Interviewer: The target is the UPF0212 protein FQU85_11945 from Halobacteria.

Target sequence: MDRRVVLEAAVPVYDVDTADEAVRIAIAKTGDSLNPDLNYVDIGPATRECPNCGEPENAAFVAADEGLVALELELTVYNVERDEHAARIARSELGRHLADVPLAVLDVADA

Starting binder: PRRRDFARAKLEEAEEIVRSSGGHRSSEIQSALELFELIVRNYIDDDDDDDFDDDDEIKALIEFIKIATRLLIKLIEENQ

Modelled complex:
Amino acid sequence: MDRRVVLEAAVPVYDVDTADEAVRIAIAKTGDSLNPDLNYVDIGPATRECPNCGEPENAAFVAADEGLVALELELTVYNVERDEHAARIARSELGRHLADVPLAVLDVADA
Amino acid sequence: PRRRDFARAKLEEAEEIVRSSGGHRSSEIQSALELFELIVRNYIDDDDDDDFDDDDEIKALIEFIKIATRLLIKLIEENQ
């Protein structure tokens, strides 16, 4: 069975002034790290909401020229029997290319 | 098992830093803590006992904890 796996990556960025700049840099850096081997992974800013009001928030946190960007990564893992296997494969593949970036599995669903 | 203990301790430390800032928290600080919690809990909850080599994951987690903690402190300082 094929499984769609969604992960969140926490990508640090440096020497940035704004959250929008941080997001763009993080996406580019992540894309550079994954291509060409993992060119099938969808990369985008994570959807985040303000915990106090529920309104959308920027995916990046920036303070003192440093930032941390939440990116959402999505890929399909083929021919796996269990969600846990799909999640582990996805983390392993992405982790090999994103060595300094922690990954959290958000969702595993039938593709 | 030592990475689970370390990660748990660091999560508790981050929660205490935010809690000790009083009730005066910006939504940004809370959102940053939620990202910290998501990442750390994924390593704690998703870990199988005696899983095989994950040295790269441990290094990534340790580096993330350093960066995220520093960022949390800076965010709190900006909110006074």
């Amino acid at each position: 069975m094929d499984r769609r796996v969604v992960l969140e990556a926490a990508v640090p960025v440096y020497d940035v002034d704004t959250a929008d700049e941080a997001v763009r840099i993080a996406i580019a850096k992540t894309g550079d790290s994954l291509n060409p081997d993992l060119n099938y992974v969808d990369i985008g800013p994570a959807t985040r909401e303000c915990p106090n009001c529920g309104e959308p928030e920027n995916a990046a946190f920036v303070a003192a020229d440093e930032g941390l960007v939440a990116l959402e990564l999505e890929l399909t893992v083929y021919n796996v029997e269990r969600d846990e296997h799909a999640a582990r494969i996805a983390r392993s593949e992405l982790g090999r290319h994103l060595a300094d970036v922690p990954l959290a599995v958000l969702d595993v669903a039938d593709a | 098992p030592r990475r689970r203990d370390f990660a748990r301790a660091k999560l508790e430390e981050a929660e205490e830093i935010v809690r000790s800032s009083g009730g005066h928290r910006s939504s940004e600080i809370q959102s940053a803590l939620e990202l910290f919690e998501l990442i750390v809990r994924n390593y704690i909850d998703d870990d199988d006992d005696d899983d095989f080599d994950d040295d790269d994951e441990i290094k990534a987690l340790i580096e993330f904890i350093k960066i995220a903690t520093r960022l949390l402190i800076k965010l709190i300082e900006e909110n006074q």

Designer: All structures and binding effects discussed here are computed, and none is measured.

Interviewer: Give me a call on S26→E/E57→K in the binder: keep, cut, or indifferent?

Designer: Cut; predicted binding worsens. The binder's S26, in a loop, only grazes target N52, but its E57, on helix 3, forms a salt bridge with target R91. Lysine would put like charges together there. That is the likelier cause, though the swaps come together and the variant has no reliable pose. The starting design remains the reference, the best so far, on which each step builds.

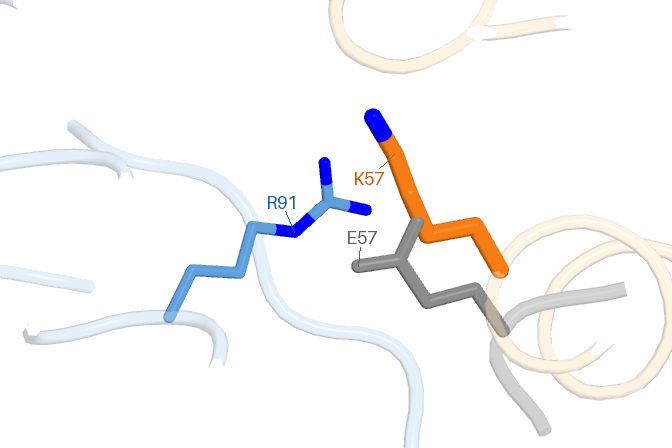
E57→K near target R91, with the old side chain in gray, the new one in orange and target residues in blue. Each close-up shows one of several predicted models, with close polar atoms joined by dashes; a bond that most other predictions lack is treated as absent in the text.

Interviewer: Is the interaction with the target likely to be reinforced by N42→I?

Designer: No, it is predicted to be undermined, and badly. N42, on binder helix 2, hydrogen bonds to target R91 and rests against A104. Isoleucine cannot make that bond, which suggests a polar group matters here, but the variant's placement is too uncertain to show its contacts. N42 stays.

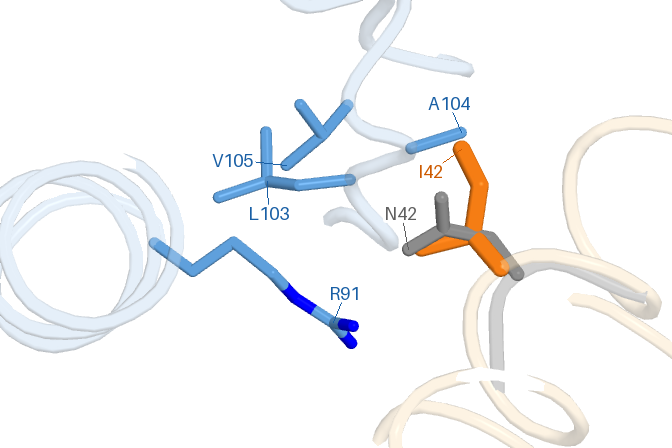
N42→I overlaid on the reference pose, with target R91, L103, A104 and V105.

Interviewer: Going by the predictions, is the S31→G/K74→R variant worth synthesizing if my goal is tighter predicted binding?

Designer: Yes, likely worth it; it is predicted to bind better and becomes the reference. On helix 2, S31 hydrogen bonds to target R48 and E57 and leans on F61, whereas glycine only brushes R48 and F61. On helix 3, arginine preserves K74's contact with target A64 and its salt bridge to E66. Binder L35 also gains target A10, and L71 gains V62. The helices may settle more snugly, but neither swap can take the credit alone.

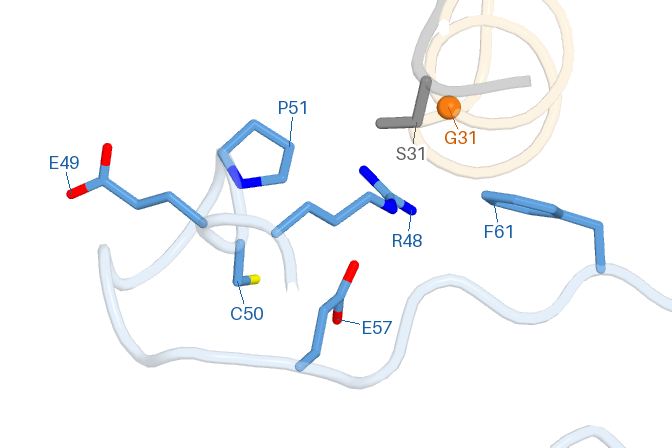
S31→G with target R48, P51, E57 and F61.

Interviewer: What's the binding verdict on D48→N/L71→Y?

Designer: Unfavorable: much weaker predicted binding, so both are dropped. The binder's D48 is in a loop with no stable target contact, while L71, on helix 3, nestles against target F61, V62, A63 and L68. Tyrosine may be too bulky and polar for that greasy patch. With paired swaps and no dependable pose, this is only an inference.

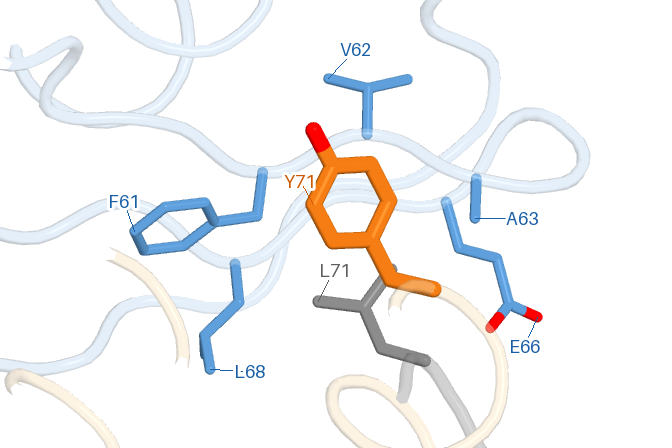
L71→Y with target F61, V62, A63, E66 and L68.

Interviewer: If the Y43→F/F52→K variant were made, would it lose grip on the target?

Designer: Yes, its modelled grip would loosen sharply, so the reference stands. Y43, on binder helix 2, lies against target P102, and loop residue F52 has no consistent partner on the target. One swap removes a hydroxyl and the other trades a ring for a positive charge. No clear pose emerges, and the old contacts don't explain so large a loss.

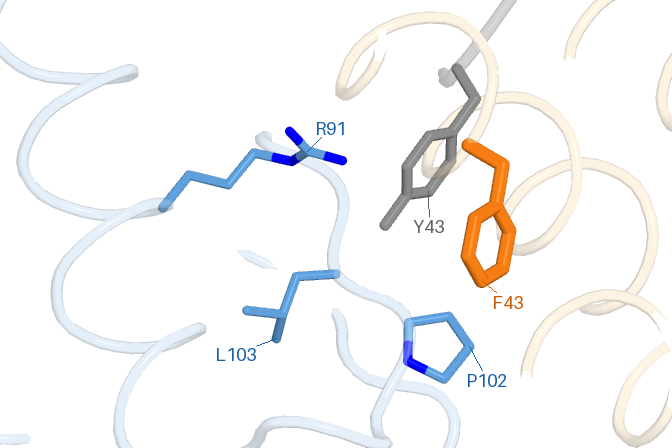
Y43→F with target R91, P102 and L103.

Interviewer: Keep, cut, or indifferent on E78→S?

Designer: Cut; computed binding worsens. E78, near the end of binder helix 3, touches target A63 and hydrogen bonds to the backbone of A64. Serine holds no lasting contact, presumably because it is too short to reach that loop.

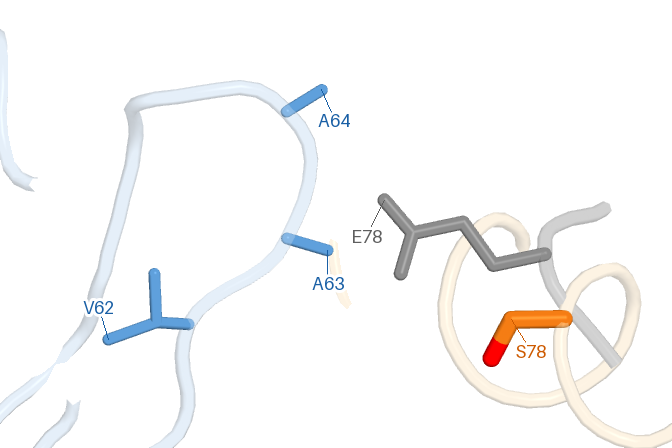
E78→S with target V62, A63 and A64.

Interviewer: Is L35→Y/F52→W likely to reinforce the interaction?

Designer: No, it is expected to be severely undermined, and neither swap stays. L35, on binder helix 2, sits among target E8, A10, F61, L68 and A70 on the face of the sheet, where a tyrosine could well be crowded. The variant cannot be placed with confidence, however, and the loop residue F52 may matter despite having no steady contact here.

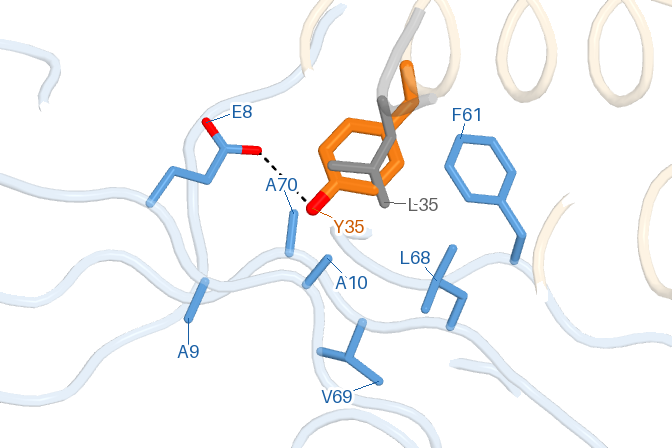
L35→Y with target E8, A10, F61, L68 and A70.

Interviewer: Is A32→L worth synthesizing, judging by its predicted binding?

Designer: Yes, likely worth it; predicted binding improves, making this the new reference. Both alanine and leucine at this helix 2 position meet target F61, but leucine offers more nonpolar surface to the ring, which plausibly explains the gain. Binder L71 also shifts its contacts from target F61 and V62 to E66 and G67.

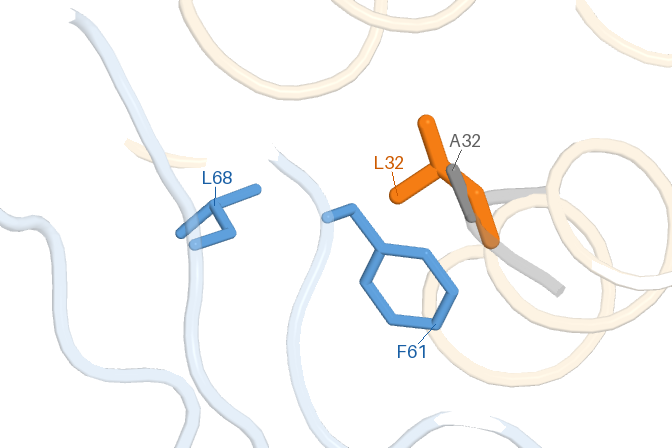
A32→L with target F61 and L68.

Interviewer: What's the verdict on I67→L?

Designer: Favorable: stronger binding is predicted, and the swap joins the reference. This helix 3 position touches target P12, E66 and L68 both before and after, so the contacts don't explain the gain. Leucine may fit the space better, and it generally suits a helix better than isoleucine, which branches close to the backbone.

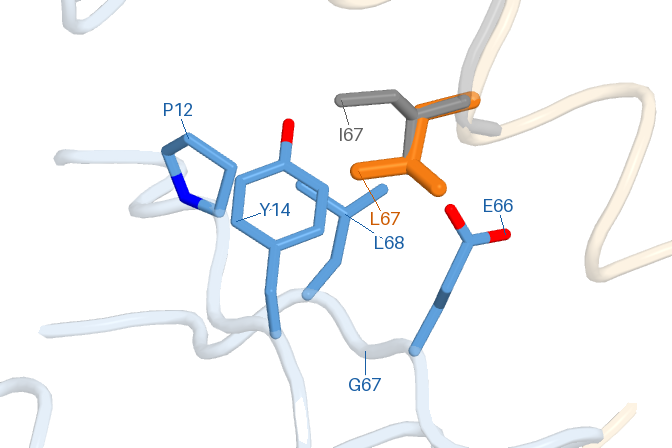
I67→L with target P12, Y14, E66, G67 and L68.

Interviewer: Would the E34→Q/L75→R variant lose grip on the target?

Designer: Yes, its grip is expected to loosen, so it is set aside. E34, on binder helix 2, rests on target P51 near the like-charged target E57. Glutamine removes that repulsion but only skims R48, P51 and E57. On helix 3, L75's packing against target A63 gives way to an arginine hydrogen bond with the V62 backbone, and binder R74 gains one with the A63 backbone. Perhaps the lost packing outweighs these bonds, though either swap could be responsible.

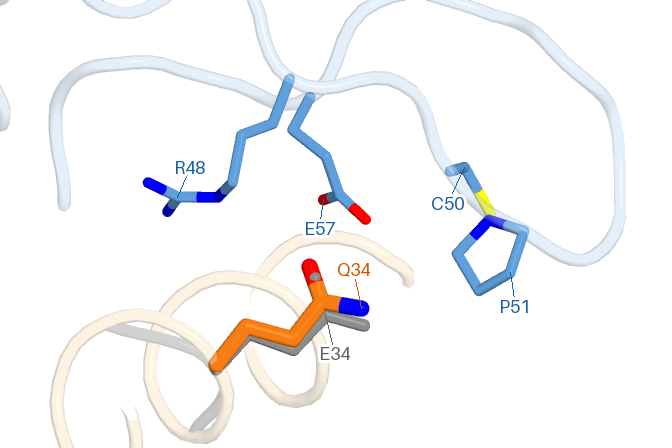
E34→Q with target R48, C50, P51 and E57.

Interviewer: Give me a call on D48→Y/R70→K.

Designer: Indifferent; predicted binding is flat, and the reference is unchanged. In the current pose, the binder's loop residue D48 forms a salt bridge with target R88, which tyrosine hardly touches. On helix 3, lysine keeps R70's salt bridge to target E66. Unless the swaps offset each other, the R88 bridge seems dispensable and either positive residue serves at 70.

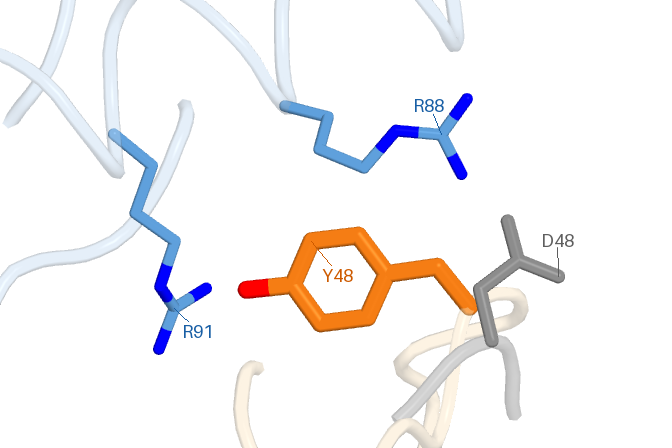
D48→Y with target R88 and R91.

Interviewer: Is the interaction likely to be reinforced by L32→M/L75→F?

Designer: No, the prediction has it undermined, so both leucines stay. Methionine at binder 32 keeps target F61 and adds L68, while phenylalanine at 75 leaves A63 for F61 and V62. Binder R74 gains a hydrogen bond to the target's A63 backbone, but E34 loses P51. Both new side chains meet F61 and may compete for room, although the contacts don't establish the cause.

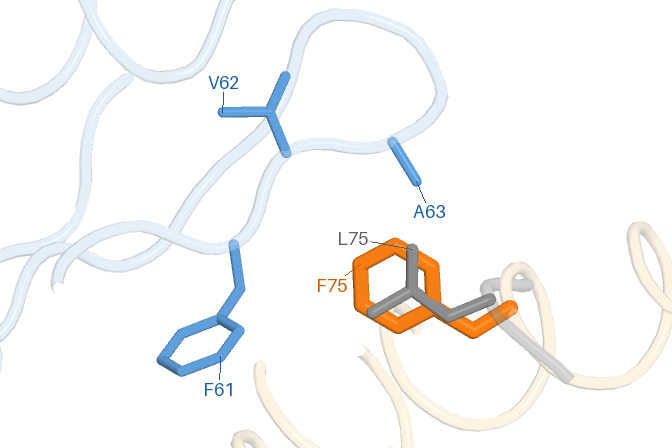
L75→F with target F61, V62 and A63.

Interviewer: If I want a design predicted to bind more tightly, is L67→E worth making?

Designer: No, it is predicted to bind worse, and leucine stays. Glutamate finds a hydrogen bond to target Y14 but gives up leucine's packing against P12, E66 and L68. Binder L71 also trades target E66 for F61, and R74 loses A63. A negative charge seems ill suited to a largely nonpolar site beside the acidic E66.

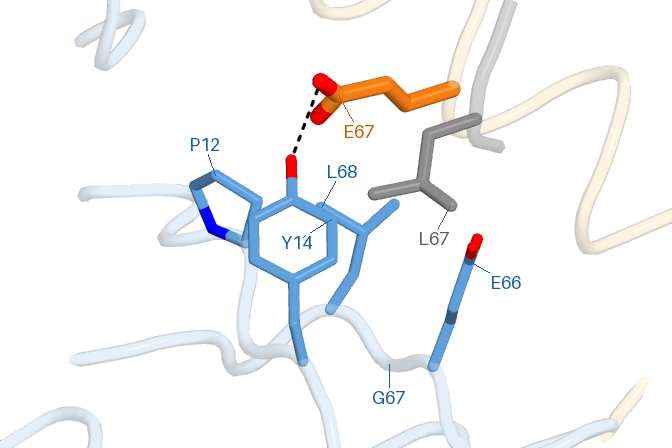
L67→E with target P12, Y14, E66, G67 and L68.

Interviewer: What's the binding verdict on N42→T/L67→F?

Designer: Unfavorable: weaker computed binding, so neither carries forward. The binder's N42 now simply rests on target A104, and threonine makes only glancing contact with R91, L103 and A104. Phenylalanine keeps L67's partners and adds target Y14 and G67. Binder L35 picks up target L68, and L71 again trades E66 for F61. Threonine, branched like the earlier isoleucine, may fit poorly, or the ring may be too large; this step can't separate them.

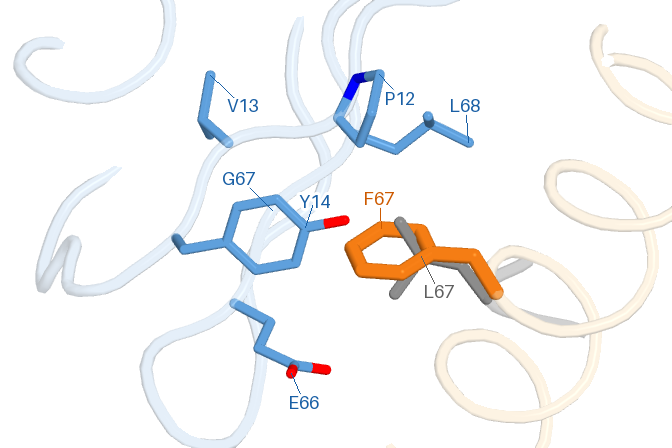
L67→F with target P12, Y14, E66, G67 and L68.

Interviewer: If S27→K were made, would the binder lose grip?

Designer: No, its predicted grip stays about the same, and the swap isn't adopted. S27, on binder helix 2, just brushes target N58. Lysine reaches the backbone of target P56 with a hydrogen bond, and binder L38 gains target R48. A bond from a flexible side chain at the rim may barely repay the cost of displacing water.

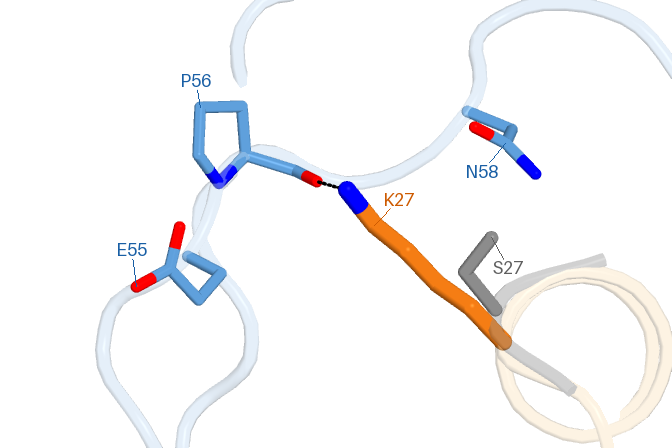
S27→K with target E55, P56 and N58.

Interviewer: Keep, cut, or indifferent on N42→D/D46→N?

Designer: Keep; predicted binding improves, and this becomes the reference. Aspartate at binder 42 retains the contact with target A104, adding a salt bridge to R91 and a hydrogen bond to the V105 backbone. One helical turn along, D46 has no steady contact, whereas asparagine lies against R91. The pair seems to move the negative charge to where the arginine can use it, though neither swap is tested alone.

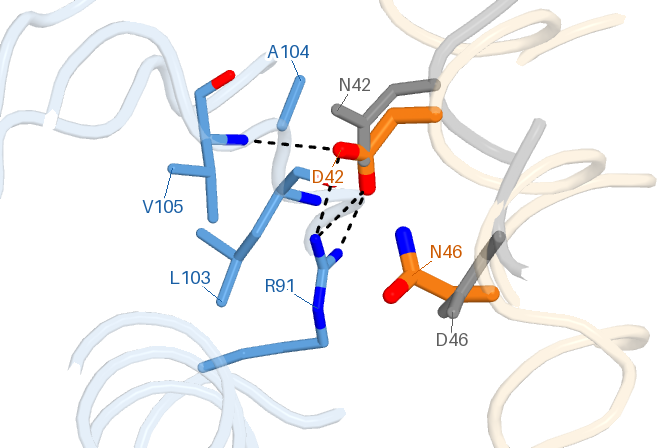
N42→D/D46→N with target R91, L103, A104 and V105.

Interviewer: Which design comes out best overall?

Designer: That last reference, carrying S31→G/A32→L/N42→D/D46→N/I67→L/K74→R. It is predicted to bind far better than the start, with a confidently modelled interface.

Its sequence: PRRRDFARAKLEEAEEIVRSSGGHRSSEIQGLLELFELIVRDYIDNDDDDDFDDDDEIKALIEFIKLATRLLIRLIEENQ

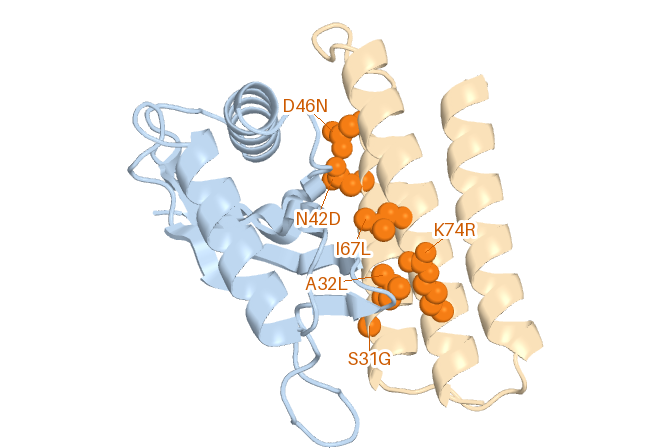
The whole final complex, with the target in pale blue, the binder in pale orange and side chains that differ from the start as orange spheres.

Interviewer: What does this target want from a binder?

Designer: The predictions favor a nonpolar core flanked by complementary charges. Binder L32, L35, L38, I39, F64, L67 and L71 cover the target surface around A10, P12, F61, L68, P102 and A104. Leucine is favored over alanine at 32, and over isoleucine or glutamate at 67.

On one flank, target R91 pairs with a short acidic side chain at binder 42, alongside a neutral N46. On the other, target E66 pairs with positive side chains at binder 70 and 74. Position 78 does better with glutamate than serine, and glycine at 31 does well together with R74.

The predictions argue against isoleucine at 42 and a negative charge at 67. More tentatively, since these come from paired swaps, they disfavor aromatic rings at binder 35, 67, 71 and 75, lysine at 57, and replacing F52, which ends up against target R91. Extra contacts alone are no assurance of better predicted binding, especially when they displace existing packing.